Substitutions in a Small Binder for a DUF2513 Domain-Containing Protein

The target is a DUF2513 domain-containing protein from Bacillota, and the binder is a designed protein of 65 residues.

Target sequence: MKLNQDCVRDALLAIEDIGTINNRLSLSDLLNTDFCKKYDINNLGYTVSKLLEAGFINASTINSLGGKGFIIRSITWDGHQFLDNIRDKDIWDKTKSIISKVSSVSLPILSDVAKNVLLQKLGLD

Starting binder sequence: NELRLEDVRPLMKSGEMKFDVLFFGLKAGYSFDQILAQVDDPEDREILRNDYVQYEAAEREYEAQ

Backbone model:
């Protein structure tokens, strides 16, 4: 399954929006938000899995015969830095434009590109 | 928005993330036995038992941090 960049950003925004004091979020909780209701549950689950593997969220996993389950606990320090860099729509759109030149990128590369776009906009590169 | 106990059975049959059905029921204050009582299919009951064991272990590990 290929990573959907918009789903990455929308999942983090949803977790931030509903998870400030709730350390027991499910994929269904995210799907009920305006951020994530447009995604199918399999793509969202894949996105959450990659966010966990990349160290951008804390979550417990349940290996169910009905599919992988998650108990989403929090956004990590690295996850907050990444989210803050991509929160601005102009930065996010430019980041997507750059990575669209290749078929896919990993979350660490996506994060590096977003940071560089932000630095370039600020004149620090 | 909250899961009602009578909604468990049709949600389990939909084939969508069955752990979330269990999770919502537990968060709504139902016991595992109450949730399990709504499910007749032996395969689905076994999925719920396995998921619940893992859920309890996950909560225990999280609280030990």
């Amino acid at each position: 399954m290929k990573l959907n960049q918009d789903c990455v950003r929308d999942a983090l925004l949803a977790i931030e929006d509903i998870g400030t004091i709730n350390n027991r979020l499910s994929l269904s909780d995210l799907l009920n938000t305006d951020f994530c209701k447009k995604y199918d549950i399999n793509n969202l689950g894949y996105t959450v899995s990659k966010l966990l593997e990349a160290g951008f969220i804390n979550a417990s996993t349940i290996n169910s015969l009905g599919g992988k389950g998650f108990i989403i606990r929090s956004i990590t320090w690295d996850g907050h830095q990444f989210l803050d860099n991509i929160r601005d729509k102009d930065i996010w759109d430019k980041t997507k434009s750059i990575i669209s030149k290749v078929s896919s990128v990993s979350l660490p590369i996506l994060s590096d590109v977003a940071k560089n776009v932000l630095l370039q906009k600020l004149g620090l590169d | 928005n909250e899961l009602r106990l009578e909604d468990v059975r049709p949600l389990m049959k939909s084939g969508e993330m069955k752990f979330d059905v269990l999770f919502f029921g537990l968060k709504a204050g139902y016991s595992f036995d109450q949730i399990l009582a709504q499910v007749d299919d032996p395969e689905d009951r076994e999925i719920l038992r396995n998921d619940y064991v893992q859920y309890e272990a996950a909560e225990r590990e999280y609280e030990a941090q």

All structures and all effects on binding described here come from computation; none has been measured in the laboratory.

The first candidate carries one substitution in the binder's helix 4, Y55→H. Its predicted affinity is far lower than that of the starting design, which therefore remains the current lead. In the lead, the binder's Y55 lies against I71, a hydrophobic residue on a strand of the target. With histidine there, the model no longer settles on a clear placement for the binder, so the new contacts cannot be read. Histidine has a smaller and more polar ring, which probably makes it a weaker partner for an isoleucine.

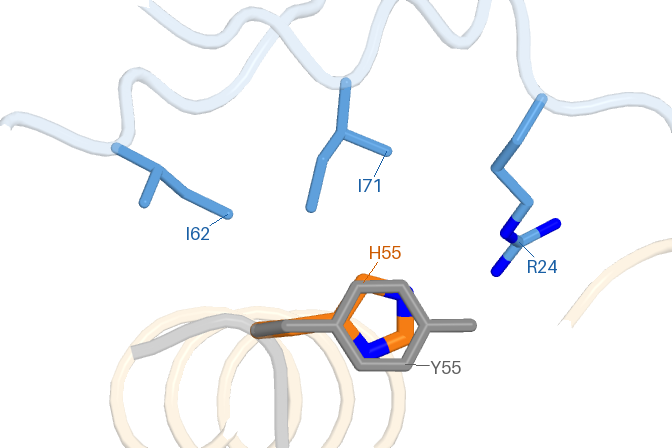
Binder substitution Y55→H near target residues R24, I62 and I71, with the old side chain in gray, the new one in orange and the target's residues in blue. Each close-up shows one of several predicted models, with close polar atoms joined by dashes; the text follows the consensus of the predictions, so the two can differ.

The next candidate changes another position in helix 4 of the binder, E59→I. Predicted affinity is far lower, and the current lead stays in place. E59 forms salt bridges with two target arginines, R24 in a loop and R73 on a strand. Isoleucine has no charge with which to replace them, and the predicted complex loses its definition. The likely reason is that two positive charges on the target are left without their negative partner.

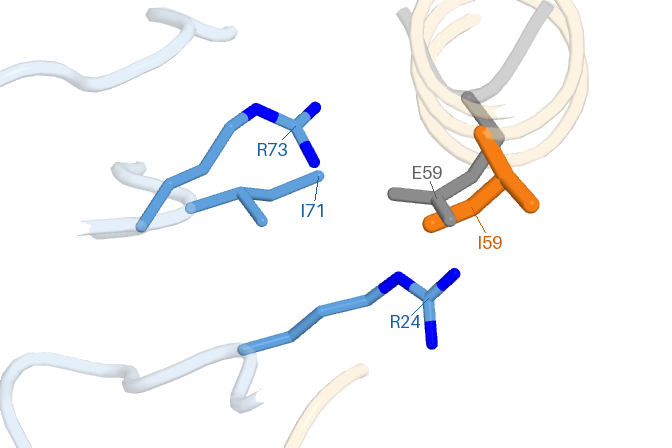
Binder substitution E59→I near target residues R24, I71 and R73.

The same glutamate is then exchanged for an aromatic residue, E59→Y. This candidate also has a far lower predicted affinity, so the lead does not change. Tyrosine is large and has a polar hydroxyl group, but it is normally neutral, and it cannot form the salt bridges that E59 makes with R24 and R73. No reliable arrangement of the complex emerges. As with isoleucine, the missing negative charge is the simplest explanation.

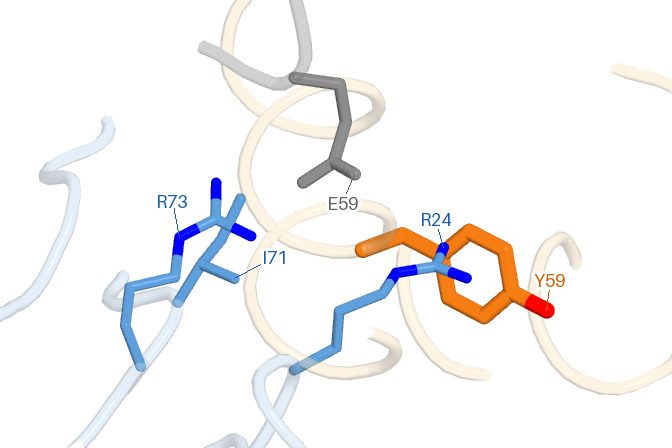
Binder substitution E59→Y, laid onto the earlier design's pose, near target residues R24, I71 and R73.

Two substitutions come together in the next candidate: D20→I in helix 2 of the binder and E59→I in helix 4. The result is a far lower predicted affinity, and the lead is kept. In the lead, the side chain of D20 hydrogen-bonds both to the backbone and to the side chain of the target's S28, while E59 pairs with R24 and R73. Isoleucine can do neither job, and the model gives no dependable position for the binder. Since E59→I has the same outcome on its own, this candidate does not show how much D20 contributes.

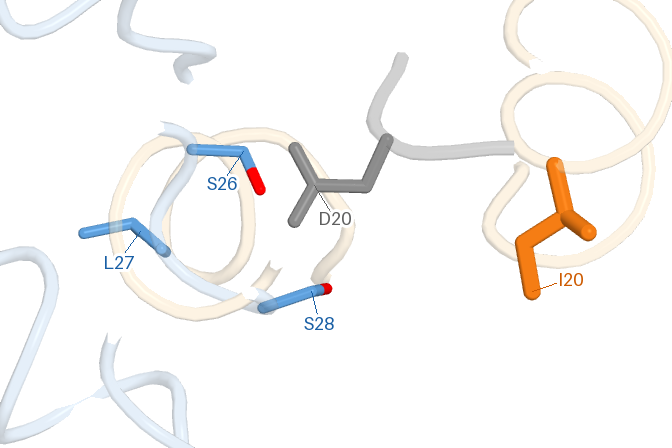
Binder substitution D20→I, laid onto the earlier design's pose, near target residues S26, L27 and S28.

Another pair follows, both in helix 4: I47→H and E59→D. Predicted affinity is again far lower, leaving the current lead as it was. Here the complex can still be read. H47 remains against the target's L65, as I47 was, and D59 keeps the salt bridges to R24 and R73. The losses appear elsewhere: the binder's M17 leaves L27, F19 leaves G69, and D20 no longer hydrogen-bonds to the backbone of S28, while F23 gains contact with L25. A polar histidine is probably less suited than isoleucine to a leucine, but the two changes cannot be separated, and the contacts explain only part of so large a drop.

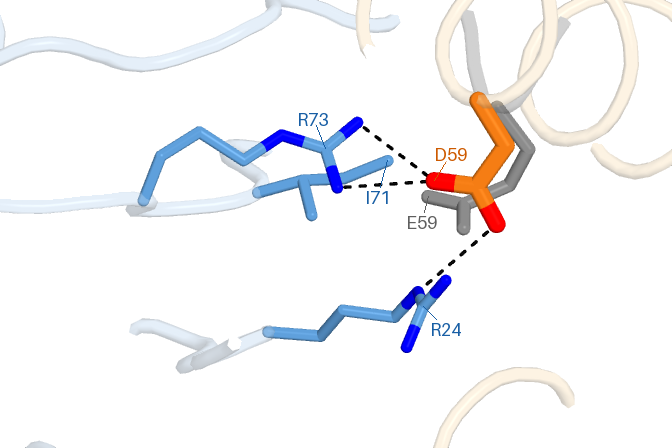
Binder substitution E59→D near target residues R24, I71 and R73.

The next candidate turns to the far end of helix 4, with Y62→L. Its predicted affinity is far lower, and the lead is unchanged. Y62 hydrogen-bonds to the target's N23 and lies against both N23 and R73. With leucine in its place, the binder has no trustworthy placement in the model. Leucine is purely hydrophobic, which is probably a poor match for a polar asparagine and a charged arginine.

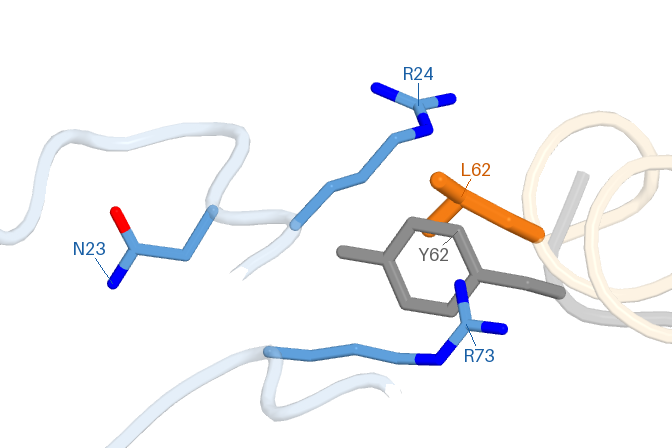
Binder substitution Y62→L near target residues N23, R24 and R73.

The same position changes again, now alongside one in the loop before helix 2: M17→L and Y62→E. Predicted affinity is higher, and this candidate becomes the current lead. M17 touched the target's L27 and I41; L17 keeps I41, gives up L27 and meets G67. E62 no longer reaches N23 but still lies against R73, where its negative charge plausibly suits the arginine. Because the two substitutions arrive together, neither can be given the credit. Both are carried forward.

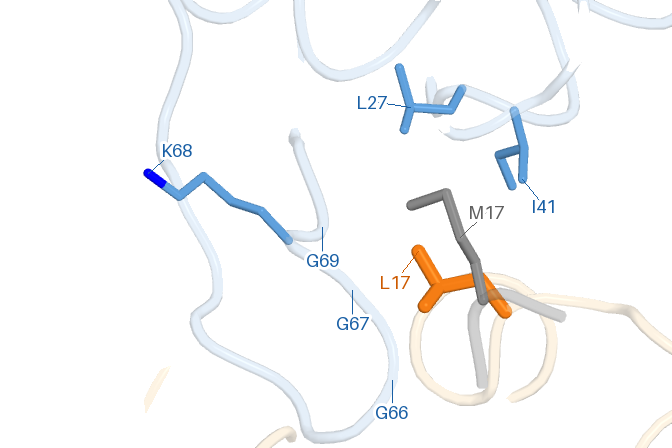
Binder substitution M17→L near target residues L27, I41, G66, G67, K68 and G69.

From this new lead, the next candidate combines V53→A and E62→D, both in helix 4. Predicted affinity is far lower, so the lead, with V53 and E62, is retained. V53 has no steady contact with the target, and neither does A53. D62 stays against R73 and even gains a salt bridge with it, while the binder's Y55 loses a hydrogen bond to R24. One lost hydrogen bond seems too little to account for the size of the fall, and the two substitutions are not tested separately. The contacts leave this result largely unexplained.

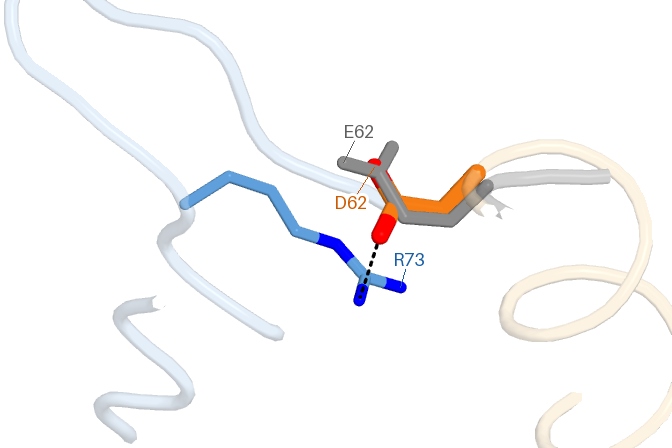
Binder substitution E62→D near target residue R73.

Next come I47→V and E59→K, again both in helix 4. This candidate has a far lower predicted affinity, and the lead stands. I47 lies against L65 in a target loop, and E59 holds its salt bridges with R24 and R73. Valine is only a little smaller than isoleucine, but lysine reverses the charge at position 59. The model cannot place this binder with any certainty. Repulsion between K59 and the two arginines is a likely cause, although the share due to V47 is unknown.

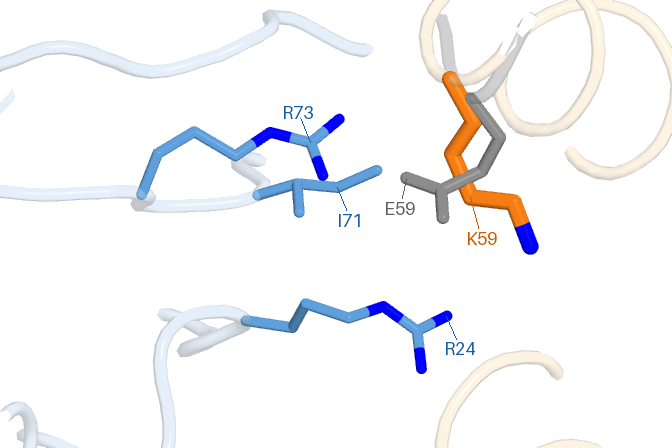
Binder substitution E59→K, laid onto the earlier design's pose, near target residues R24, I71 and R73.

A single substitution near the start of the binder chain is next, E2→K, in a loop. Predicted affinity is lower, though not drastically so, and the lead is not replaced. Neither E2 nor K2 has a steady contact with the target. The substitution swaps a negative charge for a positive one, but nothing at the interface shows why that should matter.

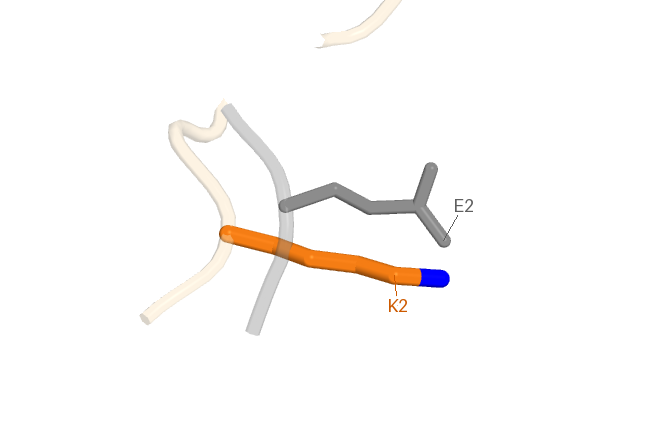
Binder substitution E2→K, with no target residue close enough to be drawn.

Attention returns to helix 4 with Q54→H. Predicted affinity is far lower for this candidate, and Q54 stays in the lead. The glutamine lies against the target's I62, and its side chain hydrogen-bonds to the backbone of N63. Histidine can also form hydrogen bonds, yet no well-defined complex is predicted. Its ring differs in shape from glutamine's flexible chain, and that probably prevents it from filling the same role.

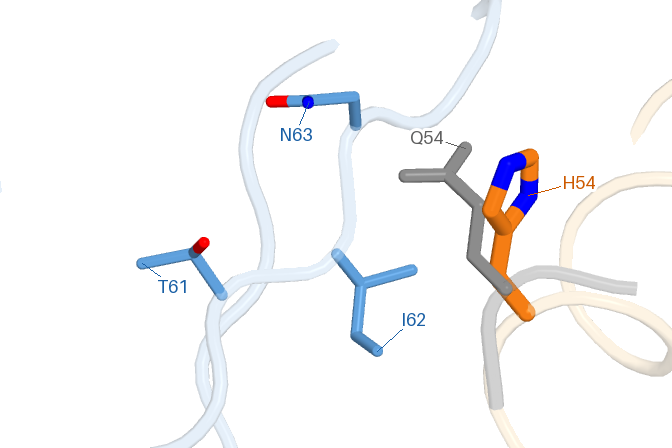
Binder substitution Q54→H near target residues T61, I62 and N63.

At the same position, the following candidate carries Q54→T. Here too the predicted affinity is far lower, and the lead is held. Threonine is polar, like glutamine, but considerably shorter. The contacts with I62 and the backbone of N63 can no longer be confirmed, because the modelled placement is uncertain. Threonine is probably too short to do what Q54 does.

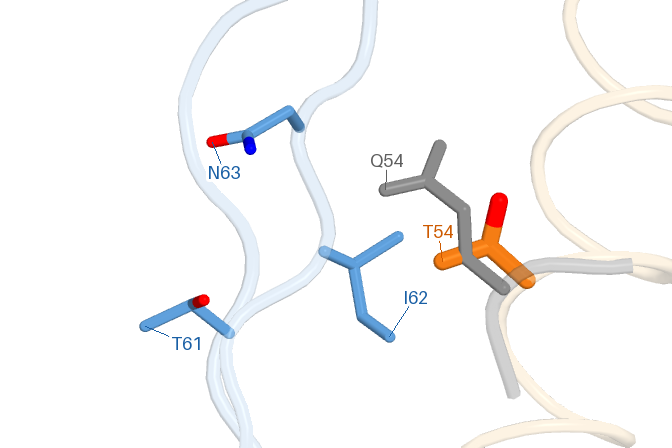
Binder substitution Q54→T near target residues T61, I62 and N63.

One of the smallest possible changes comes next, D51→N in helix 4. The predicted affinity is nevertheless far lower, and D51 remains in the lead. This aspartate lies against the target's I62 and S64 and hydrogen-bonds to S64. Asparagine is almost the same size and can still form hydrogen bonds, but it lacks the negative charge. The charge therefore seems to matter, although the contacts do not show why, and the model offers no secure pose for comparison.

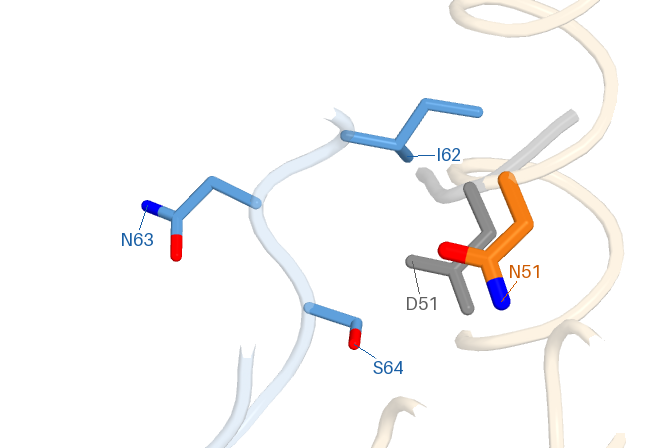
Binder substitution D51→N near target residues I62, N63 and S64.

Two aromatic residues of helix 2 are then replaced together, F19→I and F23→H. Predicted affinity is far lower, and the lead keeps both phenylalanines. F19 covers the target's I62, G69 and I71; I19 has only a marginal contact with G69. F23 lies against R24, S26 and I71; H23 keeps the first two and gains hydrogen bonds to the backbone of R24 and to D29, but loses I71. Nearby, Y55 and E59 gain contacts with I62 and R24 respectively, while L17 loses G67, D51 loses its packing against S64 and Y55 loses its hydrogen bond to R24. The new polar contacts evidently do not make up for the losses, of which the hydrophobic ones are probably the most costly, though the two substitutions cannot be told apart.

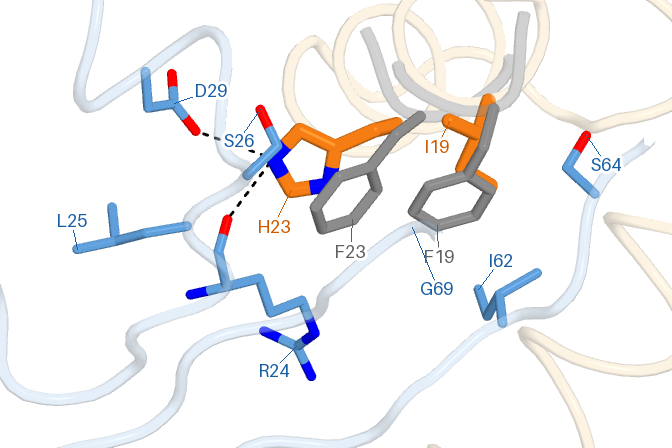
Binder substitutions F19→I and F23→H near target residues R24, L25, S26, D29, I62, S64 and G69.

The next candidate changes F19 alone, F19→T. Its predicted affinity is far lower, and the lead is unaltered. Threonine is much smaller than phenylalanine and partly polar, so it is unlikely to cover I62, G69 and I71 as the aromatic ring does. The model no longer finds a firm position for the binder. This candidate shows that a change at position 19 is damaging by itself, at least in prediction.

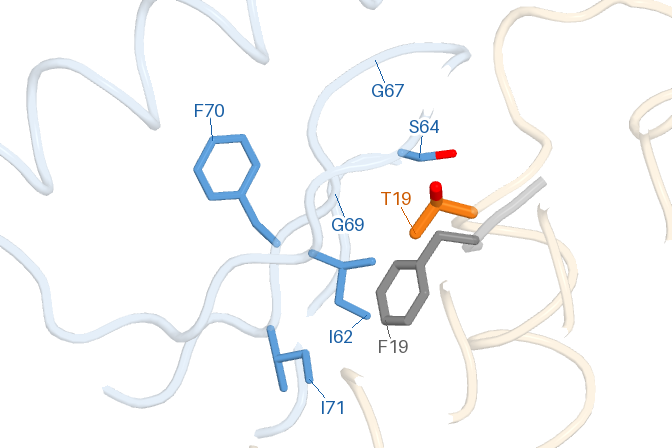
Binder substitution F19→T near target residues I62, S64, G67, G69, F70 and I71.

Helix 2 and helix 4 are changed at once in the following candidate, with F23→H and I47→Y. Predicted affinity is far lower, and neither substitution enters the lead. F23 contacts R24, S26 and I71, and I47 contacts L65. The predicted complex is too uncertain to show what H23 or Y47 does instead. Histidine is more polar than phenylalanine and probably suits I71 less well, but the part played by the larger Y47 remains open.

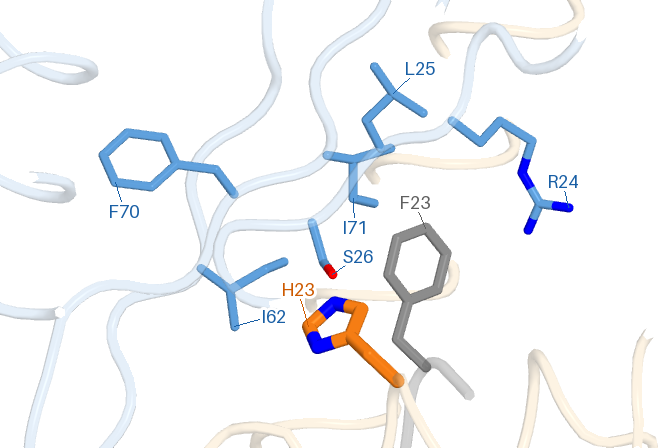
Binder substitution F23→H, laid onto the earlier design's pose, near target residues R24, L25, S26, I62, F70 and I71.

The neighbouring residue in helix 2 is the next to change, F24→N. Predicted affinity is higher, and the candidate becomes the current lead. F24 lay against the target's S28, a small polar residue. N24 hydrogen-bonds to both S26 and S28, and the binder's D20 gains contact with S26. A polar side chain is probably a better match for these two serines than a phenyl ring, and because the substitution stands alone, the gain can be assigned to it.

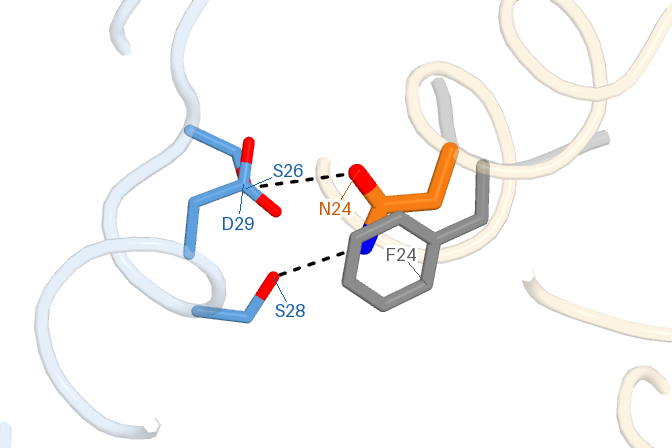
Binder substitution F24→N near target residues S26, S28 and D29.

This last lead is the best design overall. It differs from the starting binder by M17→L, F24→N and Y62→E, and its predicted affinity is far higher than the starting design's.

Final binder sequence: NELRLEDVRPLMKSGELKFDVLFNGLKAGYSFDQILAQVDDPEDREILRNDYVQYEAAEREEEAQ

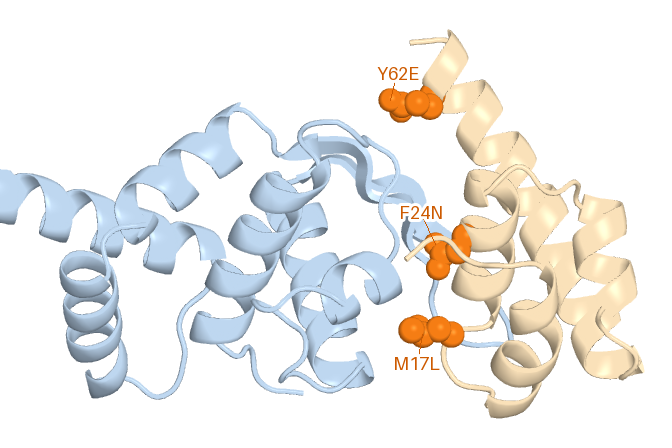
The whole final complex, with the target in pale blue, the binder in pale orange and the side chains that differ from the start as orange spheres.

What this target wants from a binder, as far as the predictions show, is a hydrophobic centre with well-placed polar and charged residues around it. The centre is the strand surface formed by I62, G69 and I71. The predictions favor a large aromatic side chain at binder position 19, where threonine alone is costly, and tyrosine rather than histidine at position 55. Phenylalanine at 23 also appears valuable, but histidine was tried there only alongside other substitutions. The same caution applies to I47, which meets L65.

Around that centre, the target's R24 and R73 call for negative charge. Glutamate at position 59 is the clearest case: isoleucine and tyrosine each lower predicted affinity sharply, and lysine does so in company with another change. Aspartate keeps the salt bridges, but it too was tested only in a pair that fared badly, so glutamate remains the safer choice. At position 62, glutamate belongs to an improved pair, and leucine is best avoided.

The target's loops reward polar side chains of particular kinds. Asparagine at 24 suits S26 and S28, next to D20, whose own importance has not been isolated. Glutamine at 54 serves I62 and the backbone of N63, and neither histidine nor threonine replaces it. Aspartate at 51 is favored over asparagine beside S64, for reasons the contacts leave unclear. Overall, the predictions favor keeping the aromatic residues over the strands, keeping negative charge near the arginines, and placing polar groups by the serines. They also advise against assuming that a similar side chain, or a position without contacts, can be changed freely.